# Substitutions in a minibinder against 2-heptaprenyl-1,4-naphthoquinone methyltransferase

The target is 2-heptaprenyl-1,4-naphthoquinone methyltransferase.

Target sequence: MEEKLTDEEKEYYSLTRKAFAALAPFYDIIAAPFSGVRDRVVSLTNAQEGAKILDVATGTGKQAFAFAEKGYETVGIDLSNAMLNVAKKKSKFKNARFEVADATNLPFEDNSFDVSCVSFALHDMPLSIRKKVLREMVRVTRTKGIIVVADYGLPESKISKFLIYHFTVLFEAEYYKDFVRSDLEPLLNRNRIKIIEKVTVLHGAGRILKGINNKL

Starting binder: MKKIYKAKAPPENTPEENKRTLKHLQSMALVVNLFKDLGFEDKGFRIESVTFDEEKQEWTITIEED

This is the structural model for those sequences.
């Protein structure tokens, strides 16, 4: 059975597997501004010691490492093997492991995790992919478990507008514009994620949304 | 003090994909420098240049450490 992909979905897979893989050697340099955000995600999560964490679209593993440093049992997944090779080489944590996986069809059983997190990845996805990824995060996270989403915020600040222009103009990808203009909170609510805490980061350019998995 | 980082483009990349990646790296470099200049996230360096060598099929990032 052939998978039916729209043009946007084909572009997403191509970009993720090819173009973003080329970033892997430089990622620590270019992601330097986001280090504080990753710690804020961990502190906002505030899960029990030893909680099982899934970090979706983990890239070179920085968010997963932040969770692992706090003692959580962490699994990071990404479509890009090149990104995960960097993560595995950098990892100093026995409680963090990495797998190549498509987040629209996660290779985990229902209710396998106490927490799932996606940070600064949804904006790279068309809406149809975002919906599938969120649905899978809900499936693999236990009922009343925690789902954390960190990403760019609404364009209310000069920093947010600056970041939008850089991503949309330089990447020539229209769905980035759609993401920033879309209302992320209704999308989470429609996936039965009840938002209980919101934090502004990056001086208004980003936000962290902590939700409870209200499935069932 | 200057430090230079290099990476080869994957051989399966098209010229268009390499150009898109270059633009992405240059965009992120602006964010790094802007956040440093504004005092938001100062990691002790500035990105001086991001370039792509067509002949070697290679990106270069040059940084200046404080």

Nothing here is measured in the laboratory: all structures and all effects on binding are computed predictions.

## Trial 1

Q: Binder K6, on the first strand, only grazes target F26. What does K6->T do?

A: Predicted affinity is essentially unchanged, and the starting design remains the running best. Threonine also grazes F26, while binder L30 loses contact with target H166. Position 6 probably contributes little to the interface.

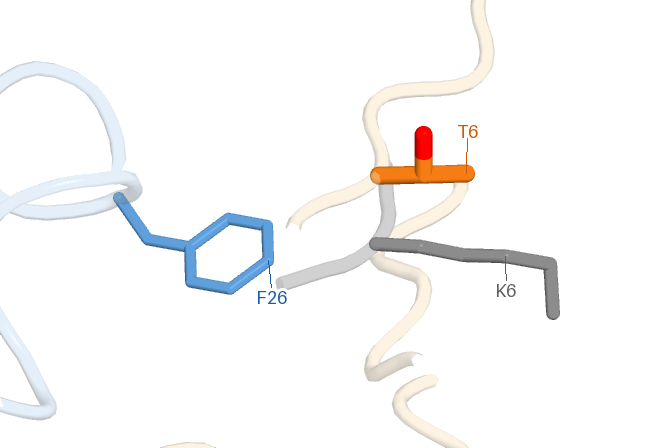
K6->T beside target F26, with the old side chain in gray, the new one in orange and the target residue in blue. Only one of the repeated predictions is pictured each time, with dashes for its possible hydrogen bonds; the text counts only contacts that most of the models share.

## Trial 2

Q: On the third strand, binder W59 lies against target A22 and F26. How does W59->T fare?

A: The modelled interaction gets much stronger, and this variant becomes the running best. Threonine keeps F26 but no longer reaches A22. Binder K23 also loses its salt bridge to target E172, and binder L30 leaves target H166. These losses do not explain the gain; perhaps the bulky tryptophan hinders the fit of the surrounding surface.

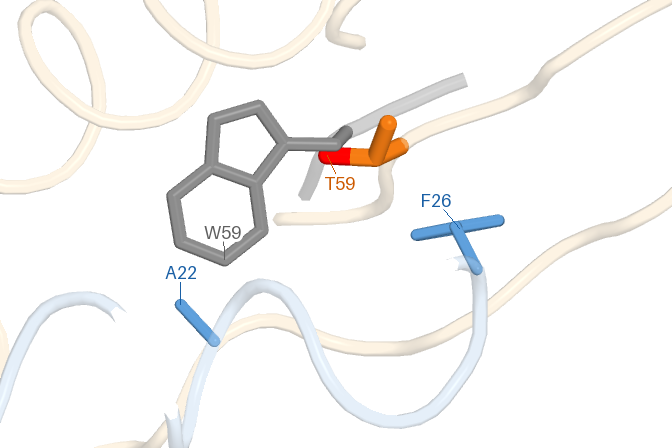
W59->T with target A22 and F26.

## Trial 3

Q: T21, in the binder's helix, rests on target A22. What follows from T21->Y?

A: The variant is predicted to bind far more weakly and is set aside. It cannot be placed reliably on the target, so its contacts are unknown. A tyrosine ring may be hard to accommodate where the small threonine sits.

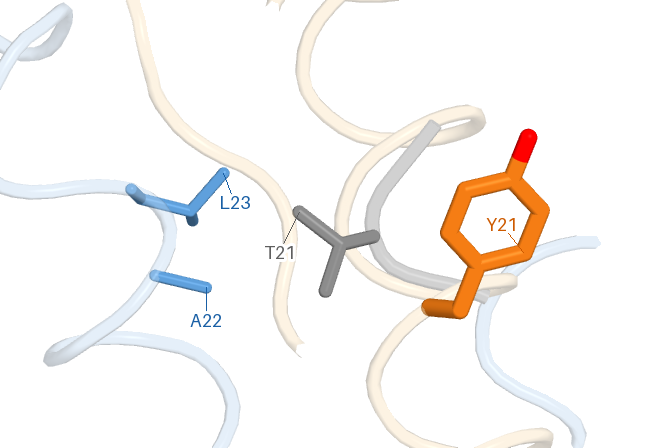
T21->Y laid onto the earlier design's pose, near target A22 and L23.

## Trial 4

Q: E41, in the loop after the binder's helix, touches target P33. What is the effect of E41->I?

A: Predicted affinity decreases sharply, so E41 stays. Isoleucine contacts target P33 and F34, and the binder shifts. Binder Y5 loses target F26, and binder A7 trades target P25 and F26 for A22, while binder P10 and R20 reach target F20 and E11, respectively. The added nonpolar contact seems to cost the first strand its seating.

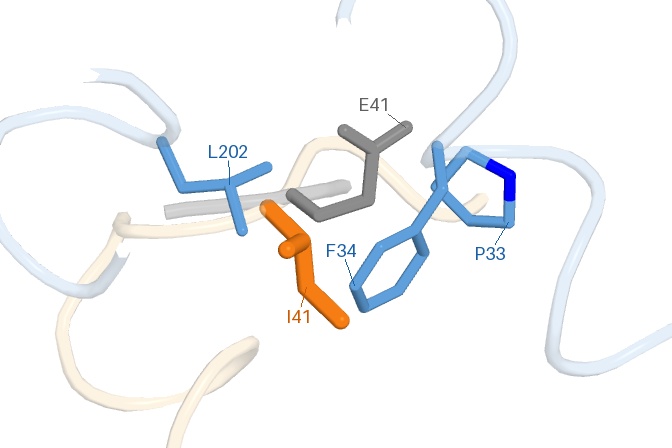
E41->I with target P33, F34 and L202, the old binder laid onto the new pose.

## Trial 5

Q: Leucine branches farther from the backbone than isoleucine. What does E41->L do at the same spot beside target P33?

A: It is also expected to hurt greatly and is not kept. Leucine reaches target P33 and F34, and the binder moves again. Binder M28 trades target F167 for Y27, binder L25 loses target I30, and target P33 meets binder F45 in place of V32. A hydrophobic residue here may draw the helix out of position.

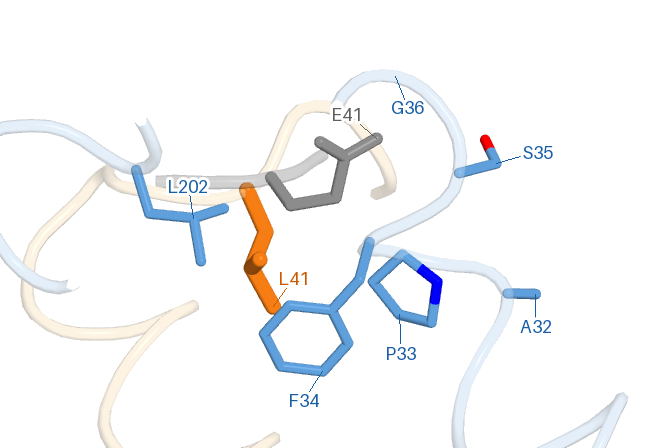
E41->L among target A32 to G36 and L202.

## Trial 6

Q: Methionine is flexible and close to glutamate in length. How does E41->M affect the binder where it meets target P33?

A: The modelled interaction gets much weaker, and the running best stands. Methionine still touches P33, so the contacts offer no explanation. Since isoleucine, leucine and methionine all fare poorly, glutamate's charge or polarity probably matters.

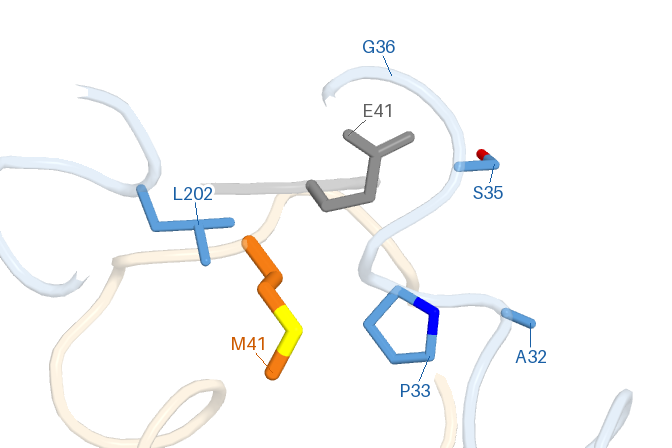
E41->M with target A32, P33, S35, G36 and L202.

## Trial 7

Q: Binder F45, on the second strand, covers target I29 and A32. What happens with F45->V?

A: Predicted affinity decreases steeply, so F45 is retained. Valine only brushes I29 and loses A32. It is likely too short to fill the space that the ring occupies.

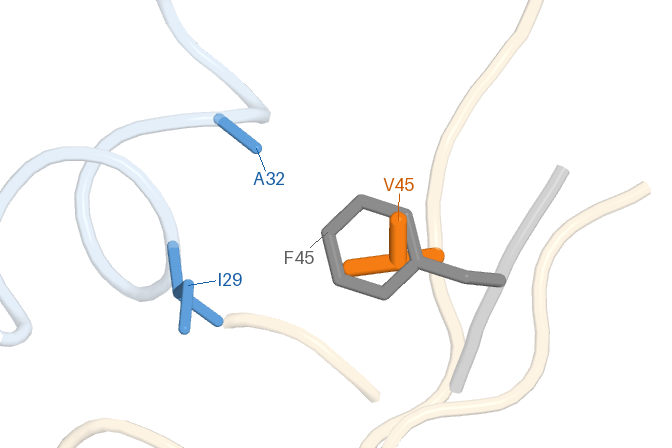
F45->V facing target I29 and A32.

## Trial 8

Q: In the running best, binder T59 contacts target F26. What does T59->I change?

A: This variant is predicted to bind much more weakly, and threonine stays. Isoleucine still meets F26, but binder Y5 loses that ring, and binder S27 loses its hydrogen bond to target H166. Both isoleucine and tryptophan trail threonine, which suggests a preference for a small, polar side chain.

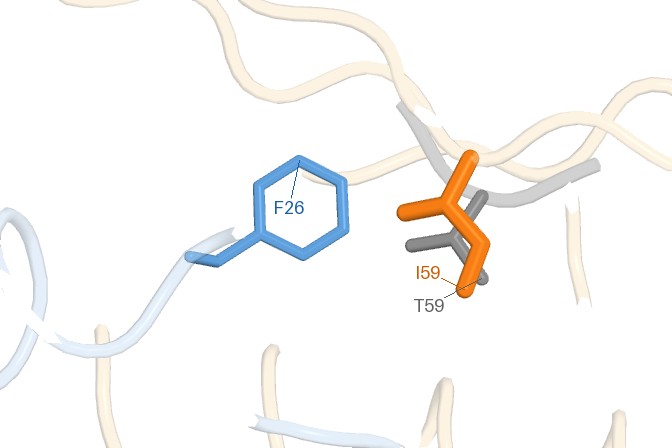
T59->I next to target F26.

## Trial 9

Q: V32, in the binder's helix, sits against target I30 and P33. How does the design respond to V32->N?

A: The modelled interaction gets far weaker, and the substitution is dropped. Asparagine keeps I30 but loses P33, the binder shifts, and binder F45 comes away from target A32. A polar amide is probably costly to bury against this nonpolar patch.

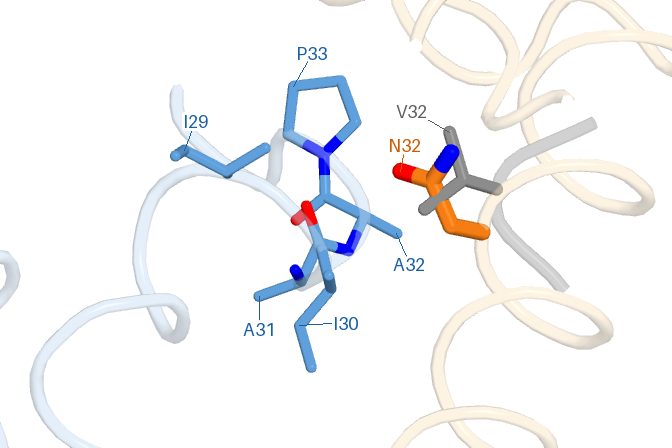
V32->N alongside target I29 to P33.

## Trial 10

Q: Binder I61, on the third strand, leans on target F26. What is expected of I61->Y?

A: It is expected to hurt badly, so I61 remains. No dependable bound arrangement emerges from which to read contacts. One possibility is that tyrosine is too large for the space beside F26.

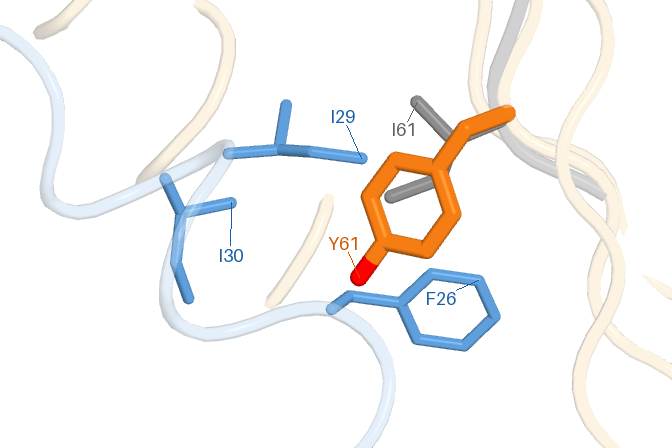
I61->Y laid onto the earlier design's pose, with target F26, I29 and I30.

## Trial 11

Q: F35, late in the binder's helix, contacts target P33 and L202. Where does F35->L leave the design?

A: Predicted affinity decreases markedly, and F35 is kept. Leucine loses both partners and only skims target F34. The S27 hydrogen bond to target H166 goes, as do the contacts of binder M28 and V31 with target F167 and L163. Binder T21 and L34 gain target L23 and L163, and K23 regains its salt bridge to target E172, without making up the difference. The aromatic ring's reach may anchor this end of the helix.

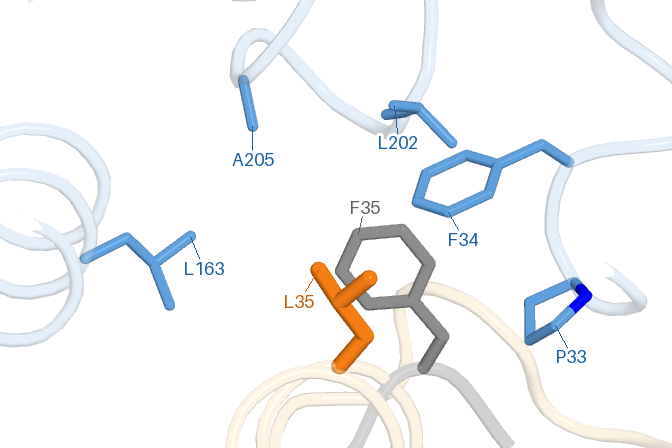
F35->L with target P33, F34, L163, L202 and A205.

## Trial 12

Q: Binder A7, on the first strand, lies against target P25 and F26. What comes of A7->Y?

A: The design is predicted to bind far more weakly, so alanine stays. The variant's position on the target is too uncertain to assign contacts. Plausibly, the strand approaches so closely that a methyl group fits and a ring does not.

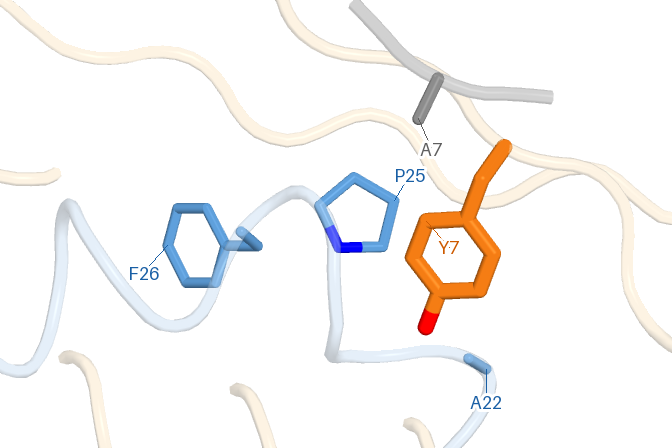
A7->Y laid onto the earlier design's pose, by target A22, P25 and F26.

## Trial 13

Q: H24, in the binder's helix, touches target L23 and F171 in the running best. What does H24->R do?

A: Predicted affinity increases, and R24 joins T59 in the running best. Arginine lies against target L23 and L170. Binder V31 and L34 gain target H166 and F162, respectively, and binder E41 forms a hydrogen bond to target S35, while S27 loses its bond to target H166. Arginine's long, flexible chain may follow the nonpolar surface while leaving its charge exposed, though the changes elsewhere could also contribute.

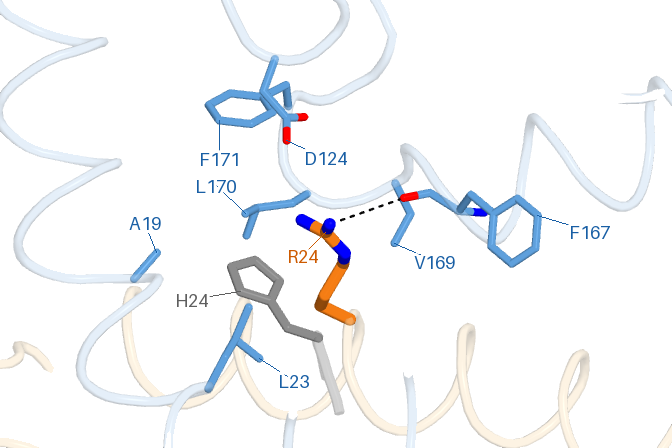
H24->R among target residues including L23, F167, L170 and F171.

## Trial 14

Q: K43, in the binder's loop, makes a hydrogen bond to target S35. How does K43->V turn out?

A: The modelled interaction gets stronger, and V43 is carried forward. Valine settles against target P33. Neither it nor binder E41 now bonds to target S35, and binder S27 loses a contact with target H166. Covering the proline is probably worth more than surface hydrogen bonds, which must compete with water.

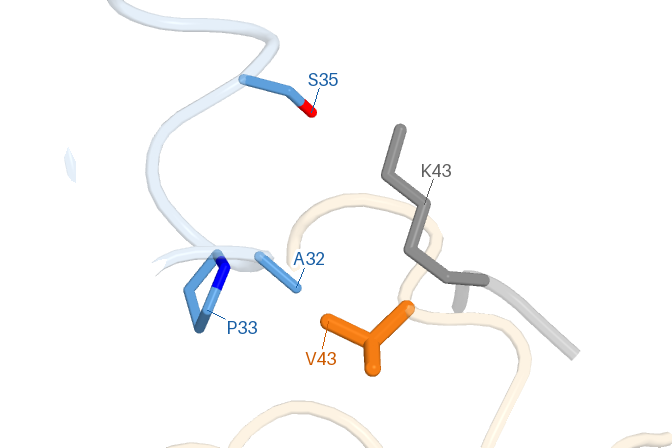
K43->V with target A32, P33 and S35.

## Trial 15

Q: Binder T21 still rests on target A22. What does T21->Y do now that R24 and V43 are present?

A: The variant is predicted to bind more weakly, so T21 stays. This time tyrosine can be placed, against target K18, A19 and A22. Binder S27 gains a hydrogen bond to the backbone of target L170, but binder M28 loses target F167. In both backgrounds, the ring's bulk may disturb how the helix sits.

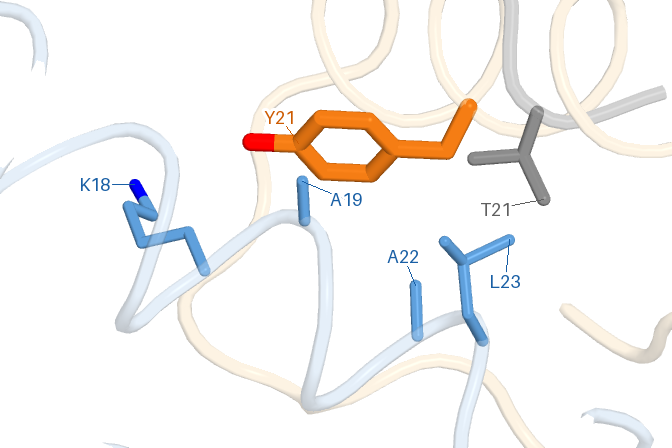
T21->Y with target K18, A19, A22 and L23.

## What the predictions favor

The best design overall carries H24->R + K43->V + W59->T. It is predicted to bind far more tightly than the start, and its interface is modelled with confidence.

Final binder: MKKIYKAKAPPENTPEENKRTLKRLQSMALVVNLFKDLGFEDVGFRIESVTFDEEKQETTITIEED

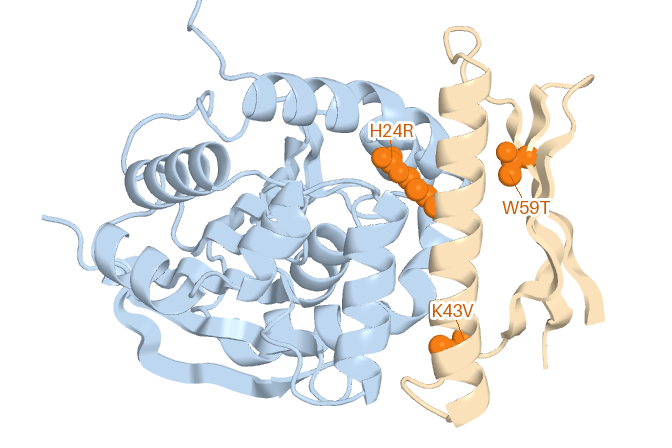
The whole final complex, with the target in pale blue, the binder in pale orange and the side chains that differ from the start as orange spheres.

The modelled interface is mostly nonpolar. Binder strand residues Y5, A7, F45, I47, T59 and I61 cover the area around target F26 and I29. From the helix, L25, M28, V31, V32 and F35 meet target L23, I30, P33, L163, F167 and L202. Binder E17 and R20 add salt bridges to target K18 and E172, though no trial substitutes either.

On the binder, the predictions favor aromatic rings at 35 and 45, aliphatic side chains at 32, 43 and 61, and small residues at 7, 21 and 59, with threonine at 59 giving the largest gain. They also prefer arginine to histidine at 24 and keep glutamate at 41. They disfavor tyrosine at 7, 21 or 61, larger hydrophobic residues at 59, smaller aliphatic ones at 35 or 45, a polar amide at 32 and hydrophobic side chains at 41, even when these add local contact.